Client: How does a binder grip a surface where acidic side chains crowd around a few hydrophobic ones? My target is a DUF3024 domain-containing protein from Pseudomonadota: MKWTNWILIQVDRLLPARRITIVEADTPPQKLPRRNLVLAREDNEDWAVAFRCPCGCGKRLELLLIEEANPNWSINISKEGKPTLHPSVWLKGGCKSHFWLRNGKIIWV

The starting nanobody, numbered sequentially rather than by an antibody scheme, is: QLQLVESGGGLVQAGGSMRLSCAASRNITYFEVGWHRQAPGKQRELVAKIYKTNTDYADSVKGRFTISRDNTKNTVYLQMNSLKVEDTAVYYCAAKVYGDTTLYWGQGTQVTVSS

The two are predicted to dock like this:
Amino acid sequence: MKWTNWILIQVDRLLPARRITIVEADTPPQKLPRRNLVLAREDNEDWAVAFRCPCGCGKRLELLLIEEANPNWSINISKEGKPTLHPSVWLKGGCKSHFWLRNGKIIWV
Amino acid sequence: QLQLVESGGGLVQAGGSMRLSCAASRNITYFEVGWHRQAPGKQRELVAKIYKTNTDYADSVKGRFTISRDNTKNTVYLQMNSLKVEDTAVYYCAAKVYGDTTLYWGQGTQVTVSS
Repeated sequence: MKWTNWILIQVDRLLPARRITIVEADTPPQKLPRRNLVLAREDNEDWAVAFRCPCGCGKRLELLLIEEANPNWSINISKEGKPTLHPSVWLKGGCKSHFWLRNGKIIWV
Repeated sequence: QLQLVESGGGLVQAGGSMRLSCAASRNITYFEVGWHRQAPGKQRELVAKIYKTNTDYADSVKGRFTISRDNTKNTVYLQMNSLKVEDTAVYYCAAKVYGDTTLYWGQGTQVTVSS
């Protein structure tokens, strides 16, 4: 992990909880917000959620919410728009980040 | 759960054309979808597959068969031109989430090419 990424992780703990925007589509847009998440929802089905890796590496993460995927995730959104993902996200390559997203906050493993 | 229904099979003369359809019960954007075939007494073989804009074909069908998808209809097509007697088989639609190993199969449709 780069020293600059470690600093970004510490700064992130002080920032507001991440929020989520829902788009009416089967895929999230290519252009993502800096910190917040985008959920692709169409016909009352959640397809995928996309966001930039919270470690600071800049990688686009696109997590499938559909039951056919392995792995897949489920998402819960609070009244305030704060997302929770289940299970954790564990990248096997690149930065190899491992974290939970709970009520818009990243909890590192 | 993803369900696949093939259609379009039947009897066709050699040199003719036929189009197979594979209708999915849900959006197939994240799926790699393929056509497989099994001739009597032979092993099932991949004929063509498509994921997004990427296609791949078995050598025996290159230049004659074209796989395509229409995401607005959740349907994948196999256009078969210049058909040969050796193309006679049951054709199966199969799909998996790209990068995954679990295949979802259709019931198959018979294609018979007569000389």

Consultant: It must cover the hydrophobic groups without stranding charges away from water. Every effect I describe is judged from a predicted structure, so both structures and outcomes are computed rather than measured. Each round is compared with the reference, the best design so far.

Client: Start with Phe31Leu in CDR1. The phenylalanine rests against target Ile66 and Glu68.

Consultant: That replacement is predicted to destabilize the complex greatly. No reliable pose emerges, but leucine probably cannot fill the space the broad ring covers.

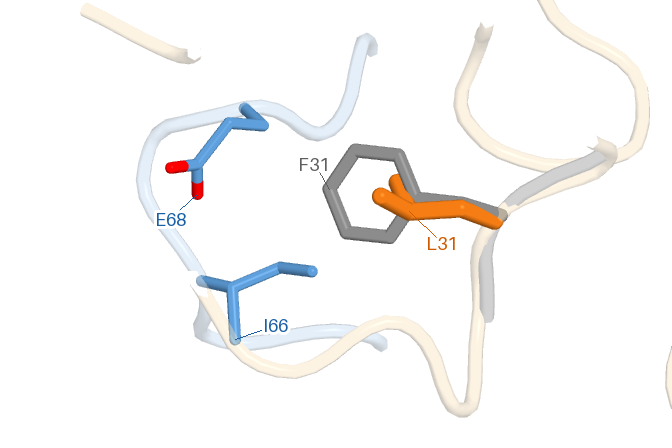
Phe31Leu beside target Ile66 and Glu68, with the old side chain gray, the new one orange and target residues blue. In every panel, a dashed line is a polar contact in that particular model; the discussion ignores those that don't recur across predictions.

Client: What about Thr29Ser, where the CDR1 threonine hydrogen-bonds to target Asp26?

Consultant: Predicted stability is essentially unchanged, and the reference keeps threonine. Serine makes the same bond, suggesting that the methyl group matters little.

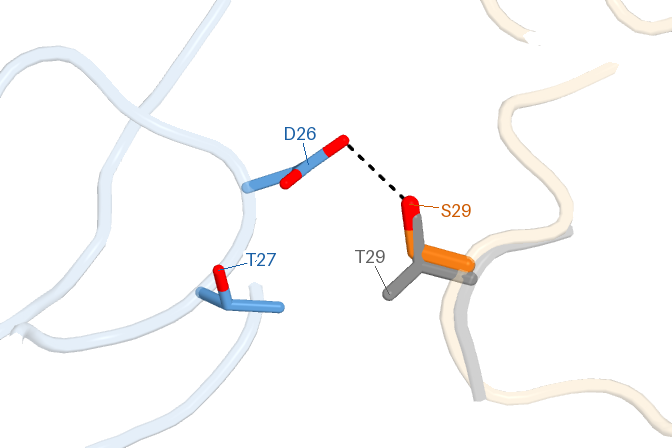
Thr29Ser beside target Asp26 and Thr27.

Client: In CDR3, Val97 touches target Glu68 and Ala69. How does Val97Ile fare?

Consultant: It is predicted to destabilize the complex. The pose is uncertain; there may be no room for an extra carbon.

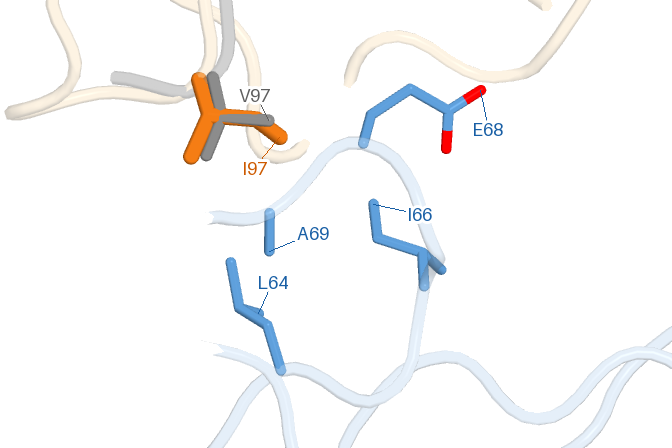
Val97Ile with target Leu64, Ile66, Glu68 and Ala69.

Client: And Tyr104Lys? That CDR3 tyrosine lies against target Glu68.

Consultant: The prediction is a less stable complex. Lysine finds no lasting partner, and binder Leu2 stops packing against Glu68. An opposite charge apparently cannot substitute for the ring.

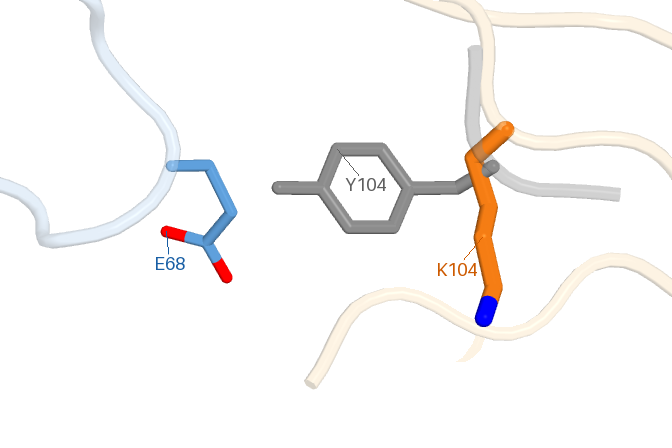
Tyr104Lys near target Glu68.

Client: CDR1's Arg26 forms salt bridges with target Glu45 and Glu68 and touches Trp47, Ile66 and Glu68. What does Arg26Lys do?

Consultant: It is predicted to stabilize the complex and enters the reference. Lysine retains both bridges and lies along Glu45 and Trp47. Its slimmer charged tip may fit better between the acids.

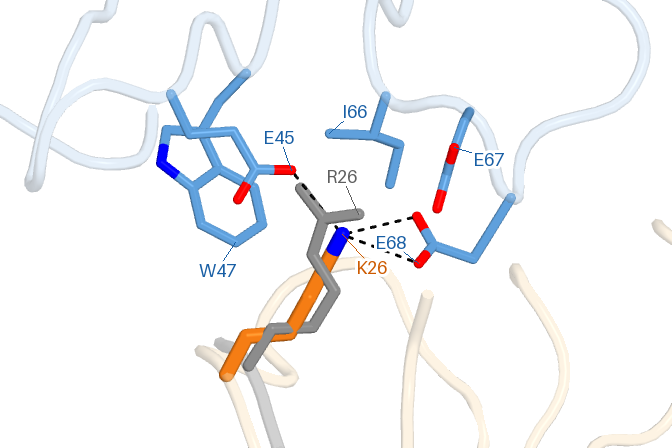
Arg26Lys among target Glu45, Trp47, Ile66 and Glu68.

Client: Suppose Tyr104His changes the ring resting on target Glu68?

Consultant: Expect it to destabilize the complex. Histidine still touches Glu68, so the contacts alone don't explain the loss; perhaps the smaller ring covers less.

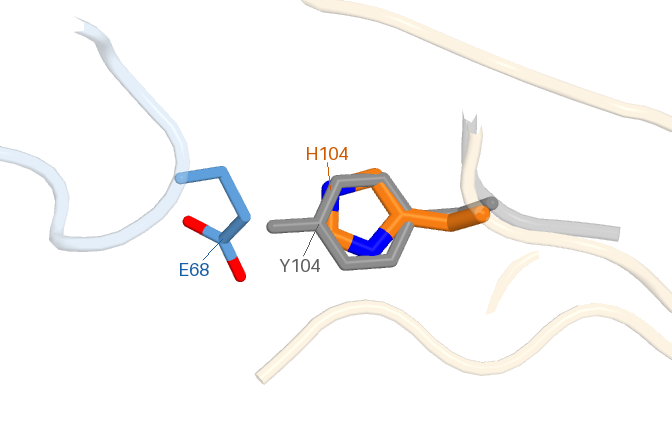
Tyr104His beside target Glu68.

Client: What of Lys26His, replacing the lysine that bridges target Glu45 and Glu68?

Consultant: A large destabilization is predicted, with no dependable pose. Histidine is shorter and mostly uncharged, so it probably cannot sustain those bridges.

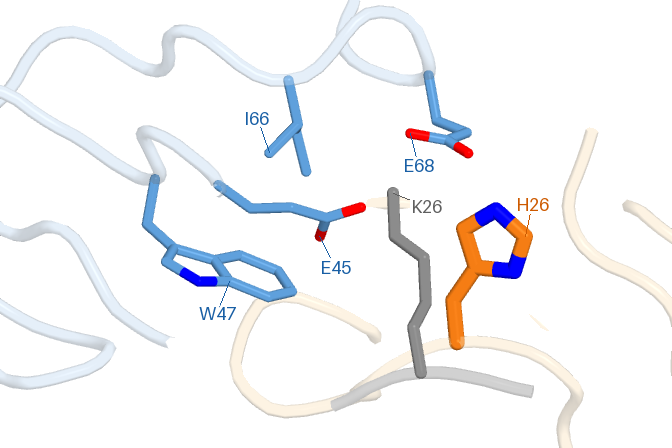
Lys26His with target Glu45, Trp47, Ile66 and Glu68.

Client: How about Val97Thr, at the valine touching target Glu68 and Ala69?

Consultant: This is predicted to destabilize the complex severely, and the binder's placement is unresolved. Threonine nearly matches valine in shape, which points to its polar hydroxyl as the problem.

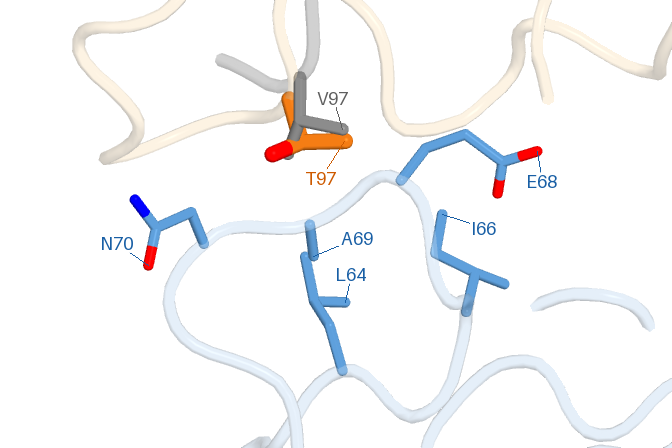
Val97Thr near target Ile66, Glu68, Ala69 and Asn70.

Client: And Val97Trp, at that same contact?

Consultant: The modelled complex is far less stable. No trustworthy pose is available, though the bulky indole plausibly overfills the space.

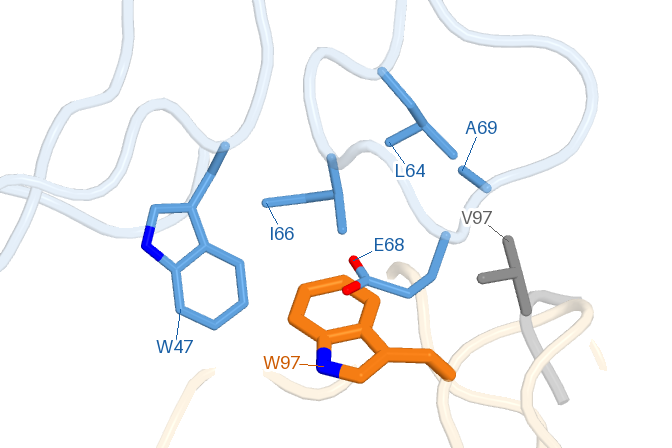
Val97Trp with target Trp47, Ile66, Glu68 and Ala69.

Client: Besides its salt bridges, binder Lys26 lies against target Trp47. What happens with Lys26Phe?

Consultant: It is predicted to destabilize the complex sharply, leaving the new contacts unclear. Any aromatic packing presumably fails to repay the loss of a positive charge between two acids.

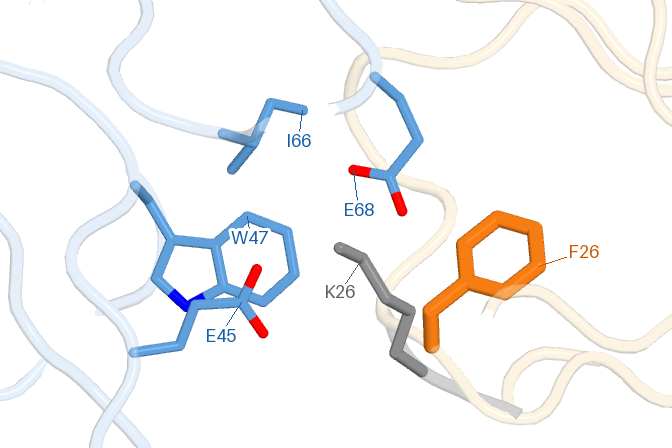
Lys26Phe laid onto the earlier design's pose, with target Glu45, Trp47, Ile66 and Glu68.

Client: CDR3's Asp100 touches target Asn70 and hydrogen-bonds to its backbone. What follows from Asp100Glu?

Consultant: Predicted stability falls. Glutamate keeps both interactions and also reaches target Ala69, so the contacts give no clear cause. The longer chain may cost more to hold still.

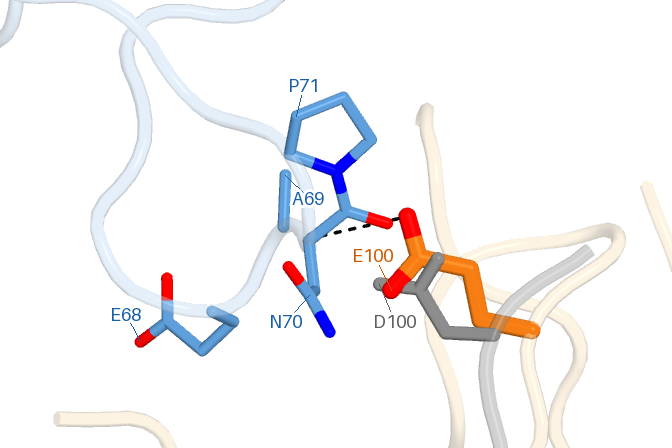
Asp100Glu beside target Glu68, Ala69, Asn70 and Pro71.

Client: Take Tyr104Asn, again at the tyrosine against target Glu68.

Consultant: That is predicted to destabilize the complex greatly. Asparagine makes no persistent target contact, probably being too short to cover the same surface.

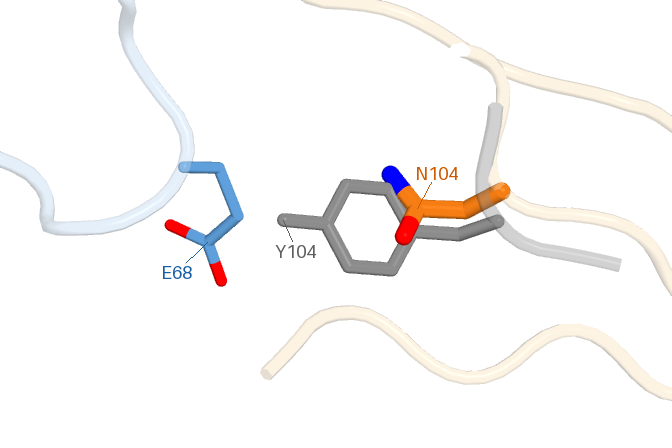
Tyr104Asn near target Glu68.

Client: What if Asp100Pro replaces the aspartate bonded to target Asn70?

Consultant: The complex is expected to lose stability. Proline holds no steady contact, although binder Thr101 now touches Asn70. The missing hydrogen bond is a likely cause, and proline may also reshape the loop.

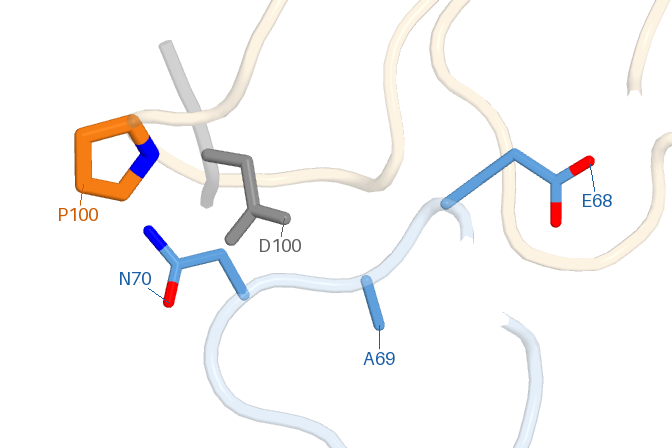
Asp100Pro with target Glu68, Ala69 and Asn70.

Client: And Asp100Asn, at that same link to target Asn70?

Consultant: This replacement is predicted to stabilize the complex, and joins Lys26 in the reference. The backbone bond and packing persist. Asparagine probably helps by keeping aspartate's reach while removing a negative charge near an acidic loop.

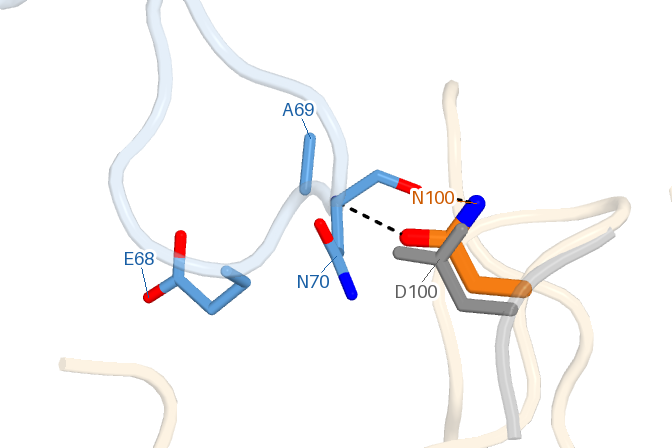
Asp100Asn with target Glu68, Ala69 and Asn70.

Client: In this reference, binder Val97 still meets target Glu68 and Ala69. How does Val97Thr do here?

Consultant: Again, a large destabilization is predicted. Threonine touches both residues, while binder Lys26 shifts its packing from target Glu45 to Glu68. Contacts that similar explain little, but shielding a hydroxyl from water could be costly.

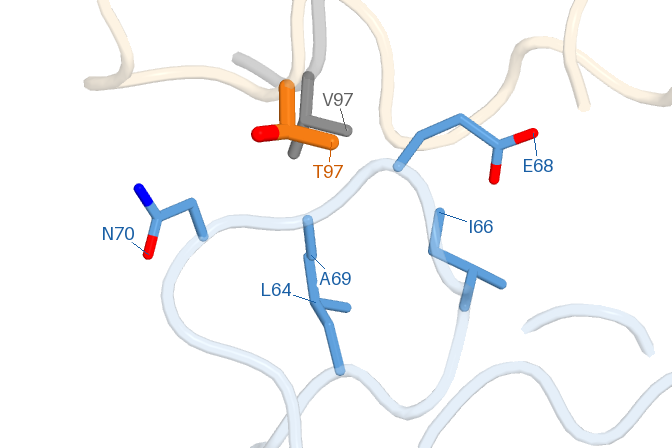
Val97Thr beside target Ile66, Glu68, Ala69 and Asn70.

Client: CDR1's Tyr30 contacts target Thr27, Trp47, Ala48 and Leu64, and hydrogen-bonds to Glu62. What about Tyr30Leu?

Consultant: It is predicted to destabilize the complex. Leucine reaches only Trp47; binder Lys26 also loses its packing against target Trp47, as does binder Asn27 against target Asp26. Tyrosine seems both to span the patch and to support its neighbours.

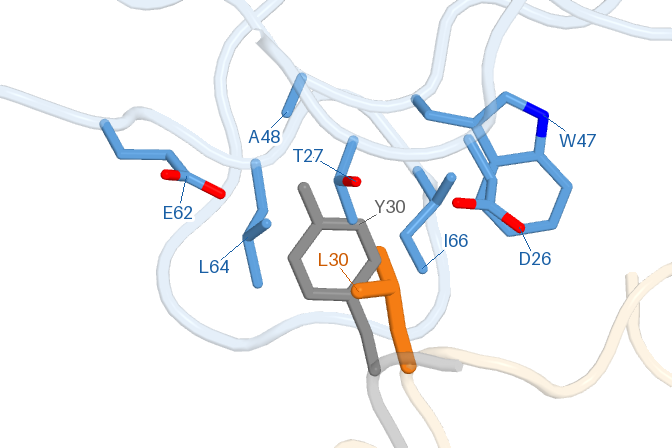
Tyr30Leu among target Thr27, Trp47, Ala48, Glu62 and Leu64.

Client: Consider Asn27Arg. This CDR1 asparagine hydrogen-bonds to target Asp26 and rests against it and Trp47.

Consultant: A more stable complex is predicted, so the reference takes Arg27. It keeps both packing contacts and forms a salt bridge with Asp26, while binder Thr29 gains contact with target Thr27. The charge pairing likely supplies the benefit.

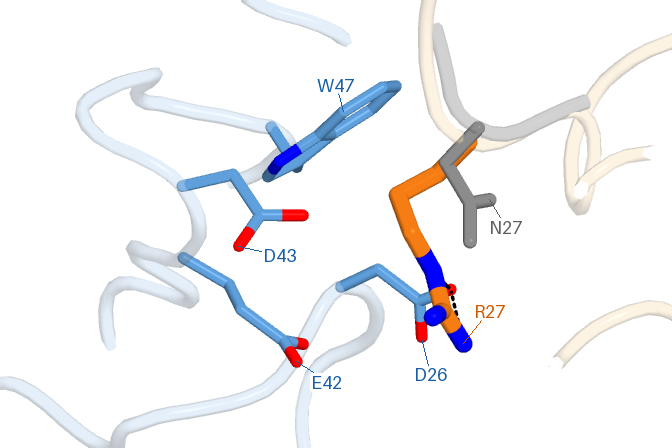
Asn27Arg with target Asp26, Glu42, Asp43 and Trp47.

Client: And Val97Met, where valine sits against target Glu68 and Ala69?

Consultant: It is predicted to destabilize the complex greatly. Methionine keeps those contacts and adds target Ile66. Binder Arg27 gains salt bridges to target Glu42 and Asp43, and binder Tyr30 bonds to the backbone of target Asp26. However, framework residues Gln1 and Leu2 lose their backbone hydrogen bonds to target Glu67 and Glu68, along with Leu2's packing. The longer side chain may lever the binder away from that loop.

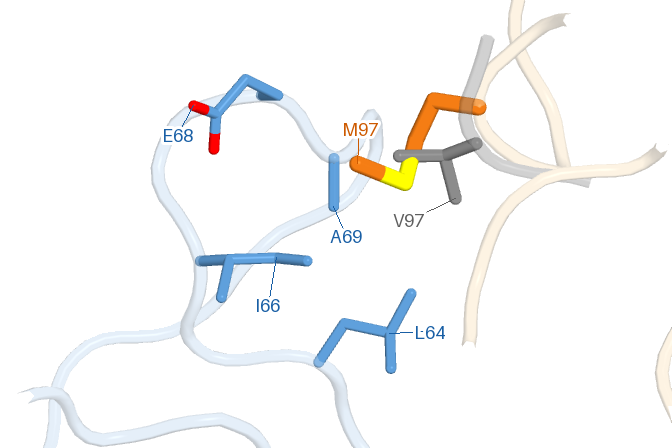
Val97Met near target Leu64, Ile66, Glu68 and Ala69.

Client: Which design comes out best overall?

Consultant: Arg26Lys+Asn27Arg+Asp100Asn, whose complex is predicted to be far more stable than the starting one, with a confidently modelled interface: QLQLVESGGGLVQAGGSMRLSCAASKRITYFEVGWHRQAPGKQRELVAKIYKTNTDYADSVKGRFTISRDNTKNTVYLQMNSLKVEDTAVYYCAAKVYGNTTLYWGQGTQVTVSS

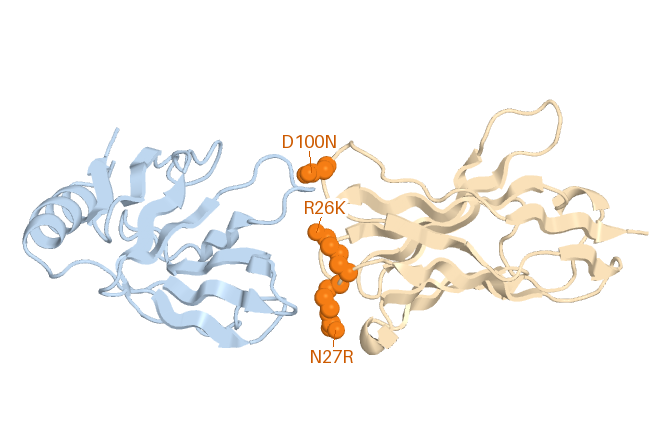
The whole final complex, target pale blue and binder pale orange, with Arg26Lys+Asn27Arg+Asp100Asn as orange spheres.

Client: So what does this target want from a binder?

Consultant: The predictions favor positive charges in CDR1 placed where they can pair with acids: Lys26 between target Glu45 and Glu68, and Arg27 beside target Asp26. They also favor aromatic rings, with binder Tyr30 across the patch around target Trp47, binder Phe31 against target Ile66 and Glu68, and binder Tyr104 against that same glutamate. Binder position 29 accepts threonine or serine.

In CDR3, they favor small, nonpolar valine at 97, where every larger or more polar replacement does worse, and neutral asparagine at 100 to bond with the backbone of target Asn70. They argue against removing the charge at binder position 26, replacing those rings with smaller or flexible groups, or putting glutamate or proline at 100. Extra contacts are no assurance of higher predicted stability, especially when the binder's N-terminus loses its hold on target Glu67 and Glu68.